User: How can a binder grip a site where small nonpolar patches lie among charged side chains and exposed backbone? The target is a CYTH domain-containing protein from Eubacteriales, and the starting design is a 67-residue minibinder.

Target: MIEVEIKLPLFRRSVTERTLTAFGFKPGNLVKESDFYFTSDFHDFMKTDEALRIRTCDNFNTRETASFLTYKGAKLDTVSTTRKELETRIDDAETTREILISLGYKRLYPVTKLRQYYHKGMMTACVDQVEGLGSFLELEILVNTLEEKENALQSIEALLLDMGSSLRETTRKSYLAMLLSKGSPD

Starting binder: DRQVRRARELVREVLRRYPGATIRKGVQFREGDSLILNLVIRTADGRRKVFMFEISPDLSVKVLLER

Computed backbone of the complex, before any changes:
């Protein structure tokens, strides 16, 4: 399973959201994602372009909370943000954090966002409000083969163009990378 | 609705500016007291042009985007 994804900074979040629904996207769940990233001296994920994360999701529609341990491998190409991703649900995020710290990992900056999902066909749009960064749109299509990847990117670009944006305005930086470049939280 | 009538006038104005163009997408929605018109056309020579207009309650028009 390959995730074809782009990230676009937004200046008028509500206009973007209404444009998505006017274009036929259906609103999905509203989720708060509280992410803690980890690294270590013996394996510096920032240098290798990898990620280790504990994510807690608070779903406002179902009122359920779930936590996940995630590993993301380095980016697989220079065009997209495609990565190997391993994720498992965990029962106790606090205990998992303590295990990682005991193993010699150290916590990086938290990333907290409010994410509104939208769906149309195979495309998922996420409108994010990210603490310390502002608003973003993520567009995503899941594919099975590298040949399907090119068609997925074309579909994403067509939507961006219809919204008056383009791939040139997207960023490949993670929210964590953006927050680290700004330094300590205010 | 005066803002909706103004939006229809804007569509006609854009189409006059691009003779032979067809509408690819045309949507409108409320944002506060304003009406937003998002218009995507295909010109006669095949180019995509995108407009986003904000129409205030007093019918003044702000061009949010033209590409």
């Amino acid at each position: 399973m390959i995730e074809v994804e782009i990230k676009l900074p937004l200046f008028r979040r509500s206009v973007t959201e209404r444009t998505l629904t006017a274009f036929g996207f259906k609103p999905g769940n509203l989720v708060k994602e509280s992410d803690f990233y980890f690294t270590s001296d013996f394996h510096d994920f920032m240098k290798t372009d990898e990620a280790l994360r504990i994510r807690t999701c608070d779903n406002f529609n179902t009122r359920e909370t779930a936590s996940f341990l995630t590993y993301k491998g380095a980016k697989l190409d220079t065009v997209s943000t495609t990565r190997k991703e391993l994720e498992t649900r965990i029962d106790d995020a606090e205990t998992t954090r303590e295990i990682l710290i005991s193993l010699g990992y150290k916590r990086l900056y938290p990333v907290t966002k409010l994410r509104q999902y939208y769906h149309k066909g195979m495309m998922t749009a996420c409108v994010d409000q990210v603490e310390g960064l502002g608003s973003f749109l993520e567009l995503e299509i899941l594919v099975n083969t590298l040949e399907e990847k090119e068609n997925a990117l074309q579909s994403i670009e067509a939507l961006l163009l219809d919204m008056g944006s383009s791939l040139r305005e997207t960023t490949r930086k993670s929210y964590l990378a953006m927050l680290l470049s700004k330094g300590s939280p205010d | 609705d005066r803002q909706v009538r103004r939006a229809r006038e804007l569509v006609r104005e854009v189409l006059r500016r691009y003779p032979g163009a067809t509408i690819r997408k045309g949507v409108q929605f409320r944002e506060g007291d304003s009406l937003i018109l998002n218009l995507v056309i295909r010109t006669a020579d095949g180019r995509r042009k995108v407009f986003m207009f904000e129409i205030s309650p007093d019918l003044s028009v702000k061009v949010l985007l033209e590409r």

Model: It has to cover those patches while giving polar groups partners to replace the water they lose. Here the binder's strands lie against target helices and loops. All structures and binding changes come from a model's prediction of each variant's interface, not from measurement. Each candidate is built on the best design so far, called the baseline.

User: Is L65I an improvement or a regression over the starting design?

Model: A predicted improvement. Leucine and isoleucine at this position on the binder's fourth strand both rest against Gly164 in a target loop. Elsewhere, binder Lys25 goes from packing against target Asp162 to forming a salt bridge with it. The beta-branched isoleucine may suit the strand better, though its own contact reveals no advantage. L65I joins the baseline.

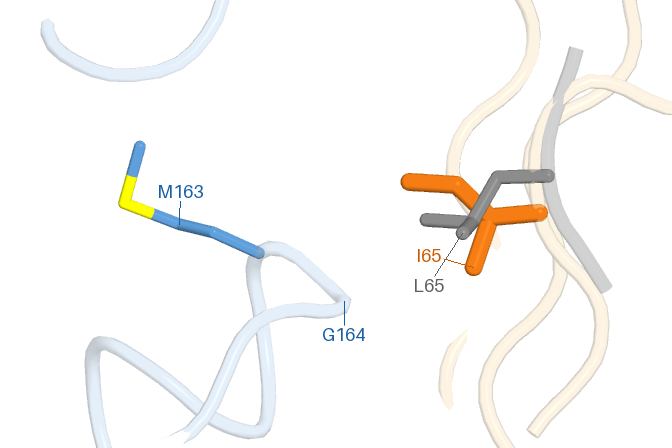
L65I beside target Met163 and Gly164, with the old side chain gray, the new one orange and target residues blue. The close-ups each come from a single predicted structure, whose polar contacts are dashed; the text counts only contacts that most of the models share.

User: Any binding benefit from R30K?

Model: No predicted benefit, and no harm. This first-strand residue hydrogen-bonds to target Arg18 through its backbone, which lysine does just as arginine does. The baseline keeps Arg30.

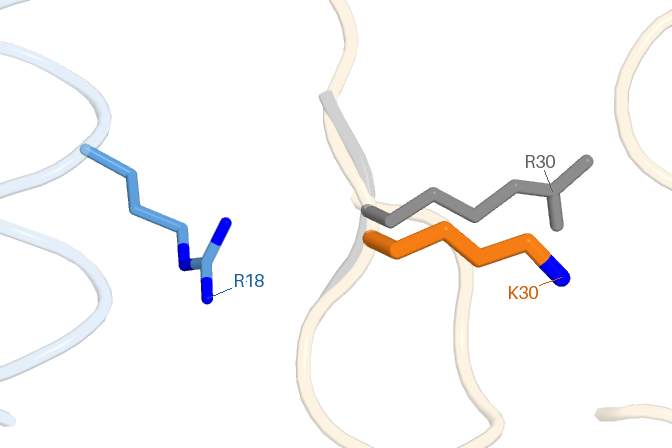
R30K beside target Arg18.

User: Is binding lower or higher after N38T/R67P?

Model: Lower, in the prediction. On the binder's fourth strand, Arg67 lies against target Gly164, hydrogen-bonds to its backbone and forms a salt bridge with target Glu169. Proline keeps none of this and generally fits strands poorly. Second-strand position 38 only grazes the target as either asparagine or threonine. Losing the arginine is the likelier cause, but the substitutions aren't tested apart, and neither is kept.

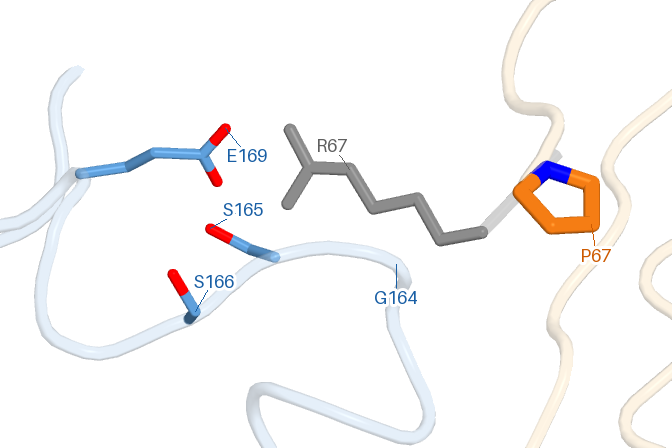
R67P beside target Gly164, Ser165, Ser166 and Glu169.

User: Does M52Q retain, exceed or fall short of the baseline's binding?

Model: It is predicted to retain it. Met52, on the binder's third strand, sits against target Val15, whereas glutamine only brushes Val15 and Thr19. That packing seems to contribute little, though with nothing gained, Met52 stays.

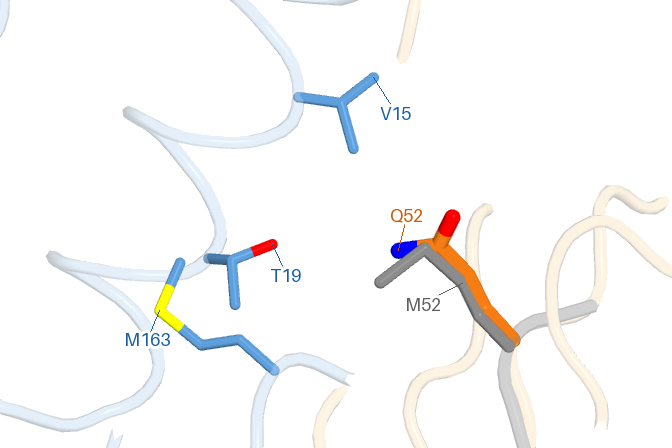
M52Q beside target Val15, Thr19 and Met163.

User: Is binding preserved in the K25H candidate?

Model: No, predicted binding is reduced. Lys25, on the binder's first strand, lies against target Phe23 and pairs its charge with target Asp162. Histidine touches and hydrogen-bonds to Asp162, and binder Arg24 also gains contact there, but the lysine's salt bridge and Phe23 contact disappear. A mostly neutral ring is probably a poorer partner for the carboxylate. Lys25 stays.

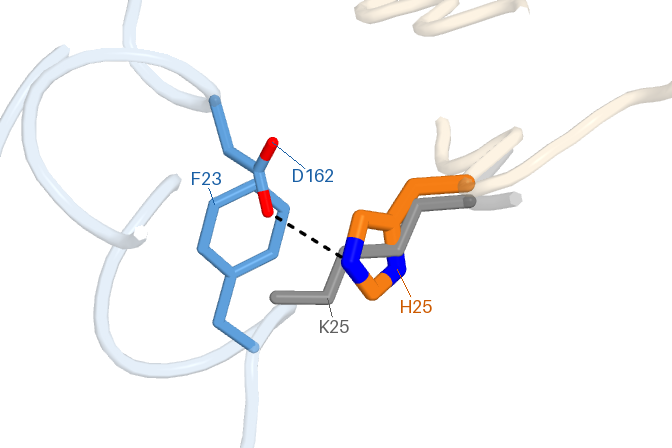
K25H beside target Phe23 and Asp162.

User: I need a binder at least as good as the baseline. Does R48T clear that bar?

Model: No, it is predicted to fall short. From the binder's third strand, Arg48 reaches target Leu161 and forms another salt bridge with Asp162. Threonine, short and uncharged, makes no lasting contact, which suggests that reach, charge or both matter here. Arg48 stays.

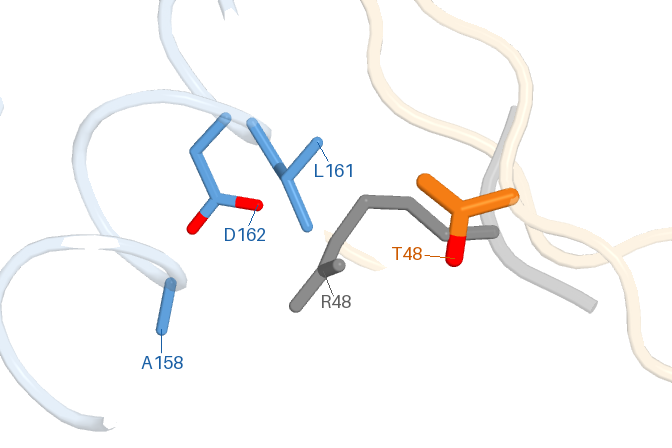
R48T beside target Ala158, Leu161 and Asp162.

User: Is F29Q an improvement or a regression?

Model: A large predicted regression. Phe29, on the binder's first strand, covers Val15, Arg18 and Thr19 on a target helix, while glutamine meets Ala22 instead. Binder Val27 also loses target Phe23, and the hydrogen bonds from binder Arg30 and Glu31 disappear. New packing by binder Glu31 and Ile65 doesn't compensate. The ring appears to seat this whole stretch of strand, and it stays.

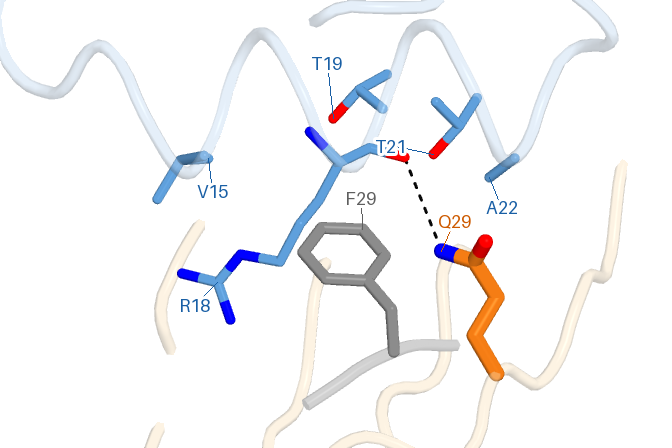
F29Q beside target Val15, Arg18, Thr19 and Ala22.

User: Does K25E bring any binding benefit?

Model: None. It is a severe predicted liability. Glutamate still touches target Phe23, but it puts a negative charge beside target Asp162, where lysine makes a salt bridge. Repulsion plausibly explains why it fares worse than histidine. The baseline is unchanged.

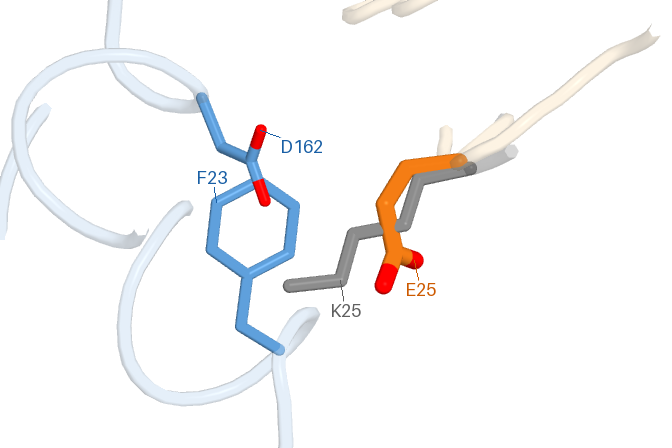
K25E beside target Phe23 and Asp162.

User: Is binding lower or higher after V50Y?

Model: Much lower, as modelled. Val50, on the binder's third strand, touches target Asp162. Tyrosine extends that contact to Met163 and Gly164 and hydrogen-bonds to the Met163 backbone. However, binder Lys25 loses its salt bridge and binder Ile65 comes off Gly164. The bulky ring may make its contacts by displacing more useful ones. Val50 stays.

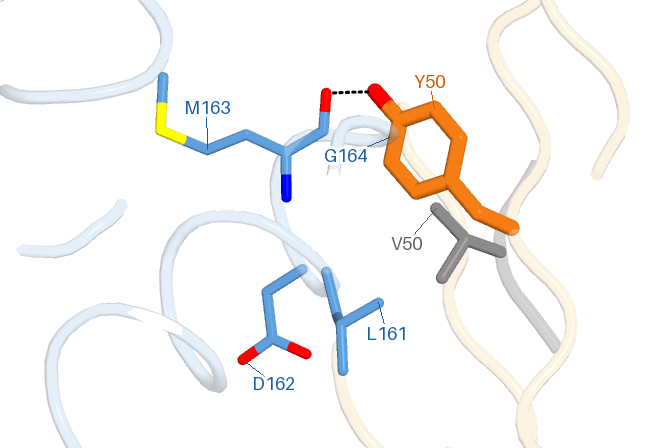
V50Y beside target Leu161, Asp162, Met163 and Gly164.

User: Does E31D/L37R retain, exceed or fall short of the baseline's binding?

Model: It exceeds it in the prediction. On the binder's first strand, Asp31 keeps the glutamate's hydrogen bond to target Ser14 and contact with Val15, and adds salt bridges to target Arg12 and Arg18. Second-strand position 37 has no consistent target contact before or after, though neighboring Asn38 now settles against target Phe23. The new charge pairs could help, but neither substitution can be credited alone. Both enter the baseline.

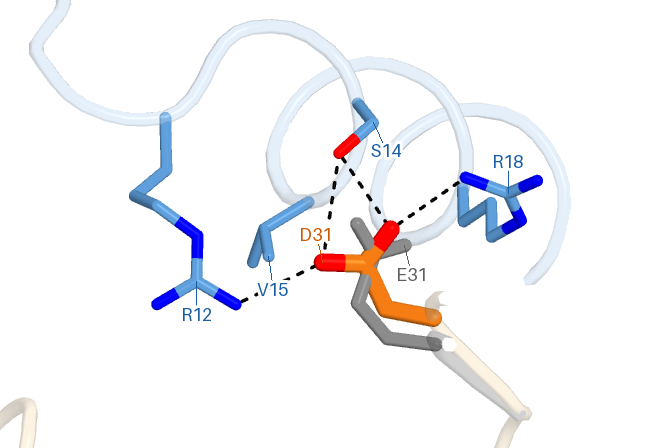
E31D beside target Arg12, Ser14, Val15 and Arg18.

User: Is binding preserved with N38I?

Model: Preserved and improved, the model predicts. Binder Asn38 touches target Phe23 and hydrogen-bonds to the backbone of Asp162. Isoleucine gives up both to lie against target Thr19. A nonpolar, strand-favoring side chain next to that threonine's methyl group may be worth more than the hydrogen bond. N38I is carried forward.

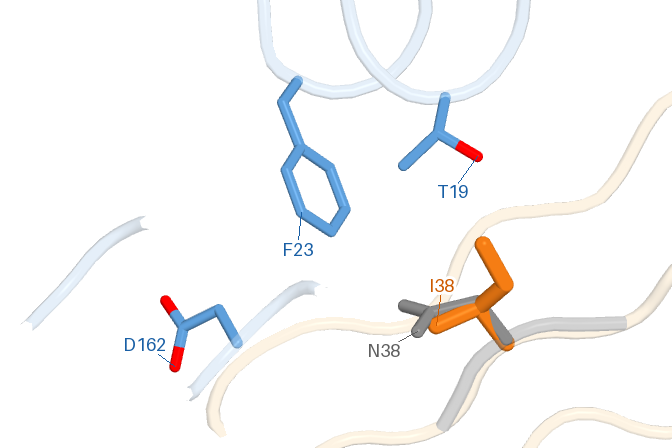
N38I beside target Thr19, Phe23 and Asp162.

User: Does D31E give a binder at least as good as this baseline?

Model: Yes, it is predicted to match it. With binder Ile38 in place, either acid forms a salt bridge with target Arg12, hydrogen-bonds to Ser14 and touches Val15. Binder Phe29 loses its Val15 contact at no evident cost. The acid's length seems unimportant here, a further reason not to credit the earlier gain to E31D alone. Asp31 stays.

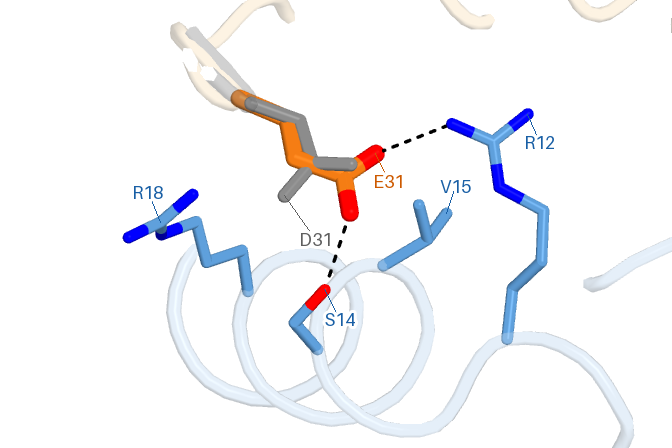
D31E beside target Arg12, Ser14, Val15 and Arg18.

User: Is F29K/L64V an improvement or a regression?

Model: A large predicted regression. The model cannot place this candidate reliably on the target, so its contacts are unknown. In the baseline, Phe29 covers target Val15, Arg18 and Thr19, while fourth-strand Leu64 only skims target Arg12. Trading the ring for a positive charge near Arg18 is the more plausible cause, though it isn't isolated. Neither substitution is kept.

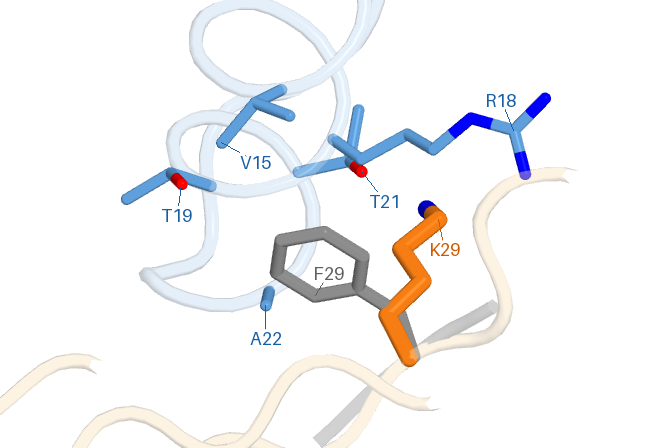
F29K, laid onto the earlier design's pose, beside target Val15, Arg18, Thr19 and Ala22.

User: Any binding benefit from F29Y?

Model: None. Predicted binding drops sharply. Tyrosine still lies against target Arg18 and Thr19, reaches Ala22, and hydrogen-bonds to Thr19 and the Val15 backbone, while binder Ile38 gains target Phe23. But the ring no longer packs against Val15, and binder Asp31 loses both Ser14 and Val15. Accommodating the hydroxyl probably shifts the ring and the strand with it. Phe29 stays.

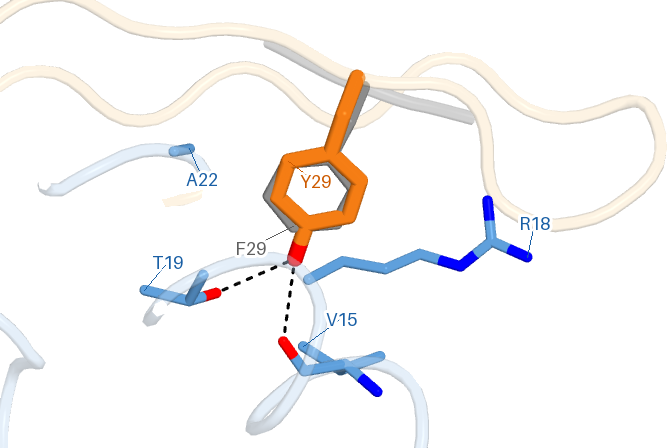
F29Y beside target Val15, Arg18, Thr19 and Ala22.

User: Is binding lower or higher after E54L?

Model: Far lower, as computed. Glu54, on the binder's third strand, forms a salt bridge with target Arg12, whereas leucine finds no stable partner. Binder Phe29 and Asp31 also lose target Val15, and Asp31 loses its hydrogen bond to Ser14. A new salt bridge from binder Arg24 to target Asp162 doesn't make up for this. Glu54 seems to hold this end of the interface in place, and it stays.

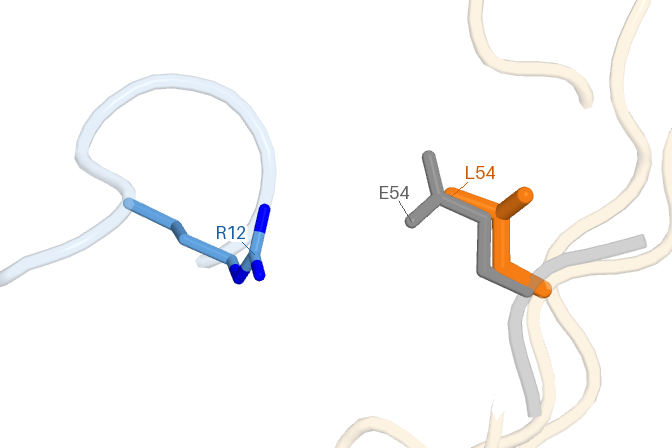
E54L beside target Arg12.

User: Which design is best overall?

Model: The one carrying E31D/L37R/N38I/L65I. Its predicted binding is far better than the starting design's, and its interface is modelled with confidence.

Final binder: DRQVRRARELVREVLRRYPGATIRKGVQFRDGDSLIRILVIRTADGRRKVFMFEISPDLSVKVLIER

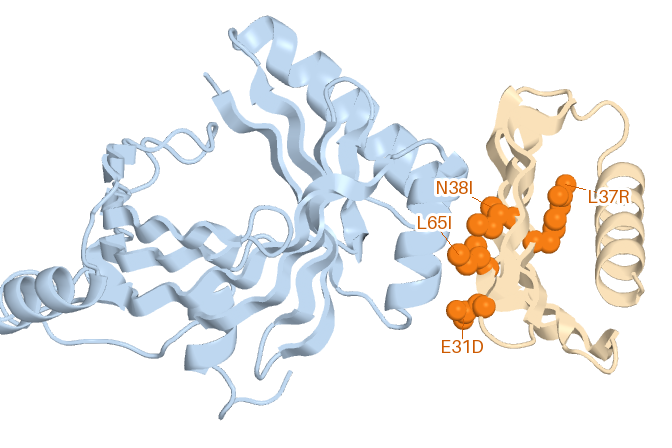
The final complex, with the target pale blue, the binder pale orange and side chains that differ from the start as orange spheres.

User: What does this target want from a binder?

Model: The predictions favor nonpolar packing flanked by complementary charges. Against the target helix bearing Val15 and Thr19, they favor phenylalanine at binder position 29 and isoleucine at 38. Near target Gly164, they favor a compact valine at 50 and isoleucine at 65.

Around that packing, they favor acids facing target Arg12: glutamate at binder position 54, and either aspartate or glutamate at 31. Target Asp162 calls for long, positive side chains, supplied by binder Lys25 and Arg48. Binder Arg67 probably serves target Glu169 likewise, though that evidence comes from a paired substitution. Binder position 30 tolerates lysine, and 52 tolerates glutamine.

The predictions argue against removing the charges at binder positions 25, 48 and 54, and especially against an acid at 25. They also disfavor polar groups at 29 and a bulky ring at 50. At both positions tyrosine adds hydrogen bonding, yet neighboring contacts are lost and predicted binding falls steeply.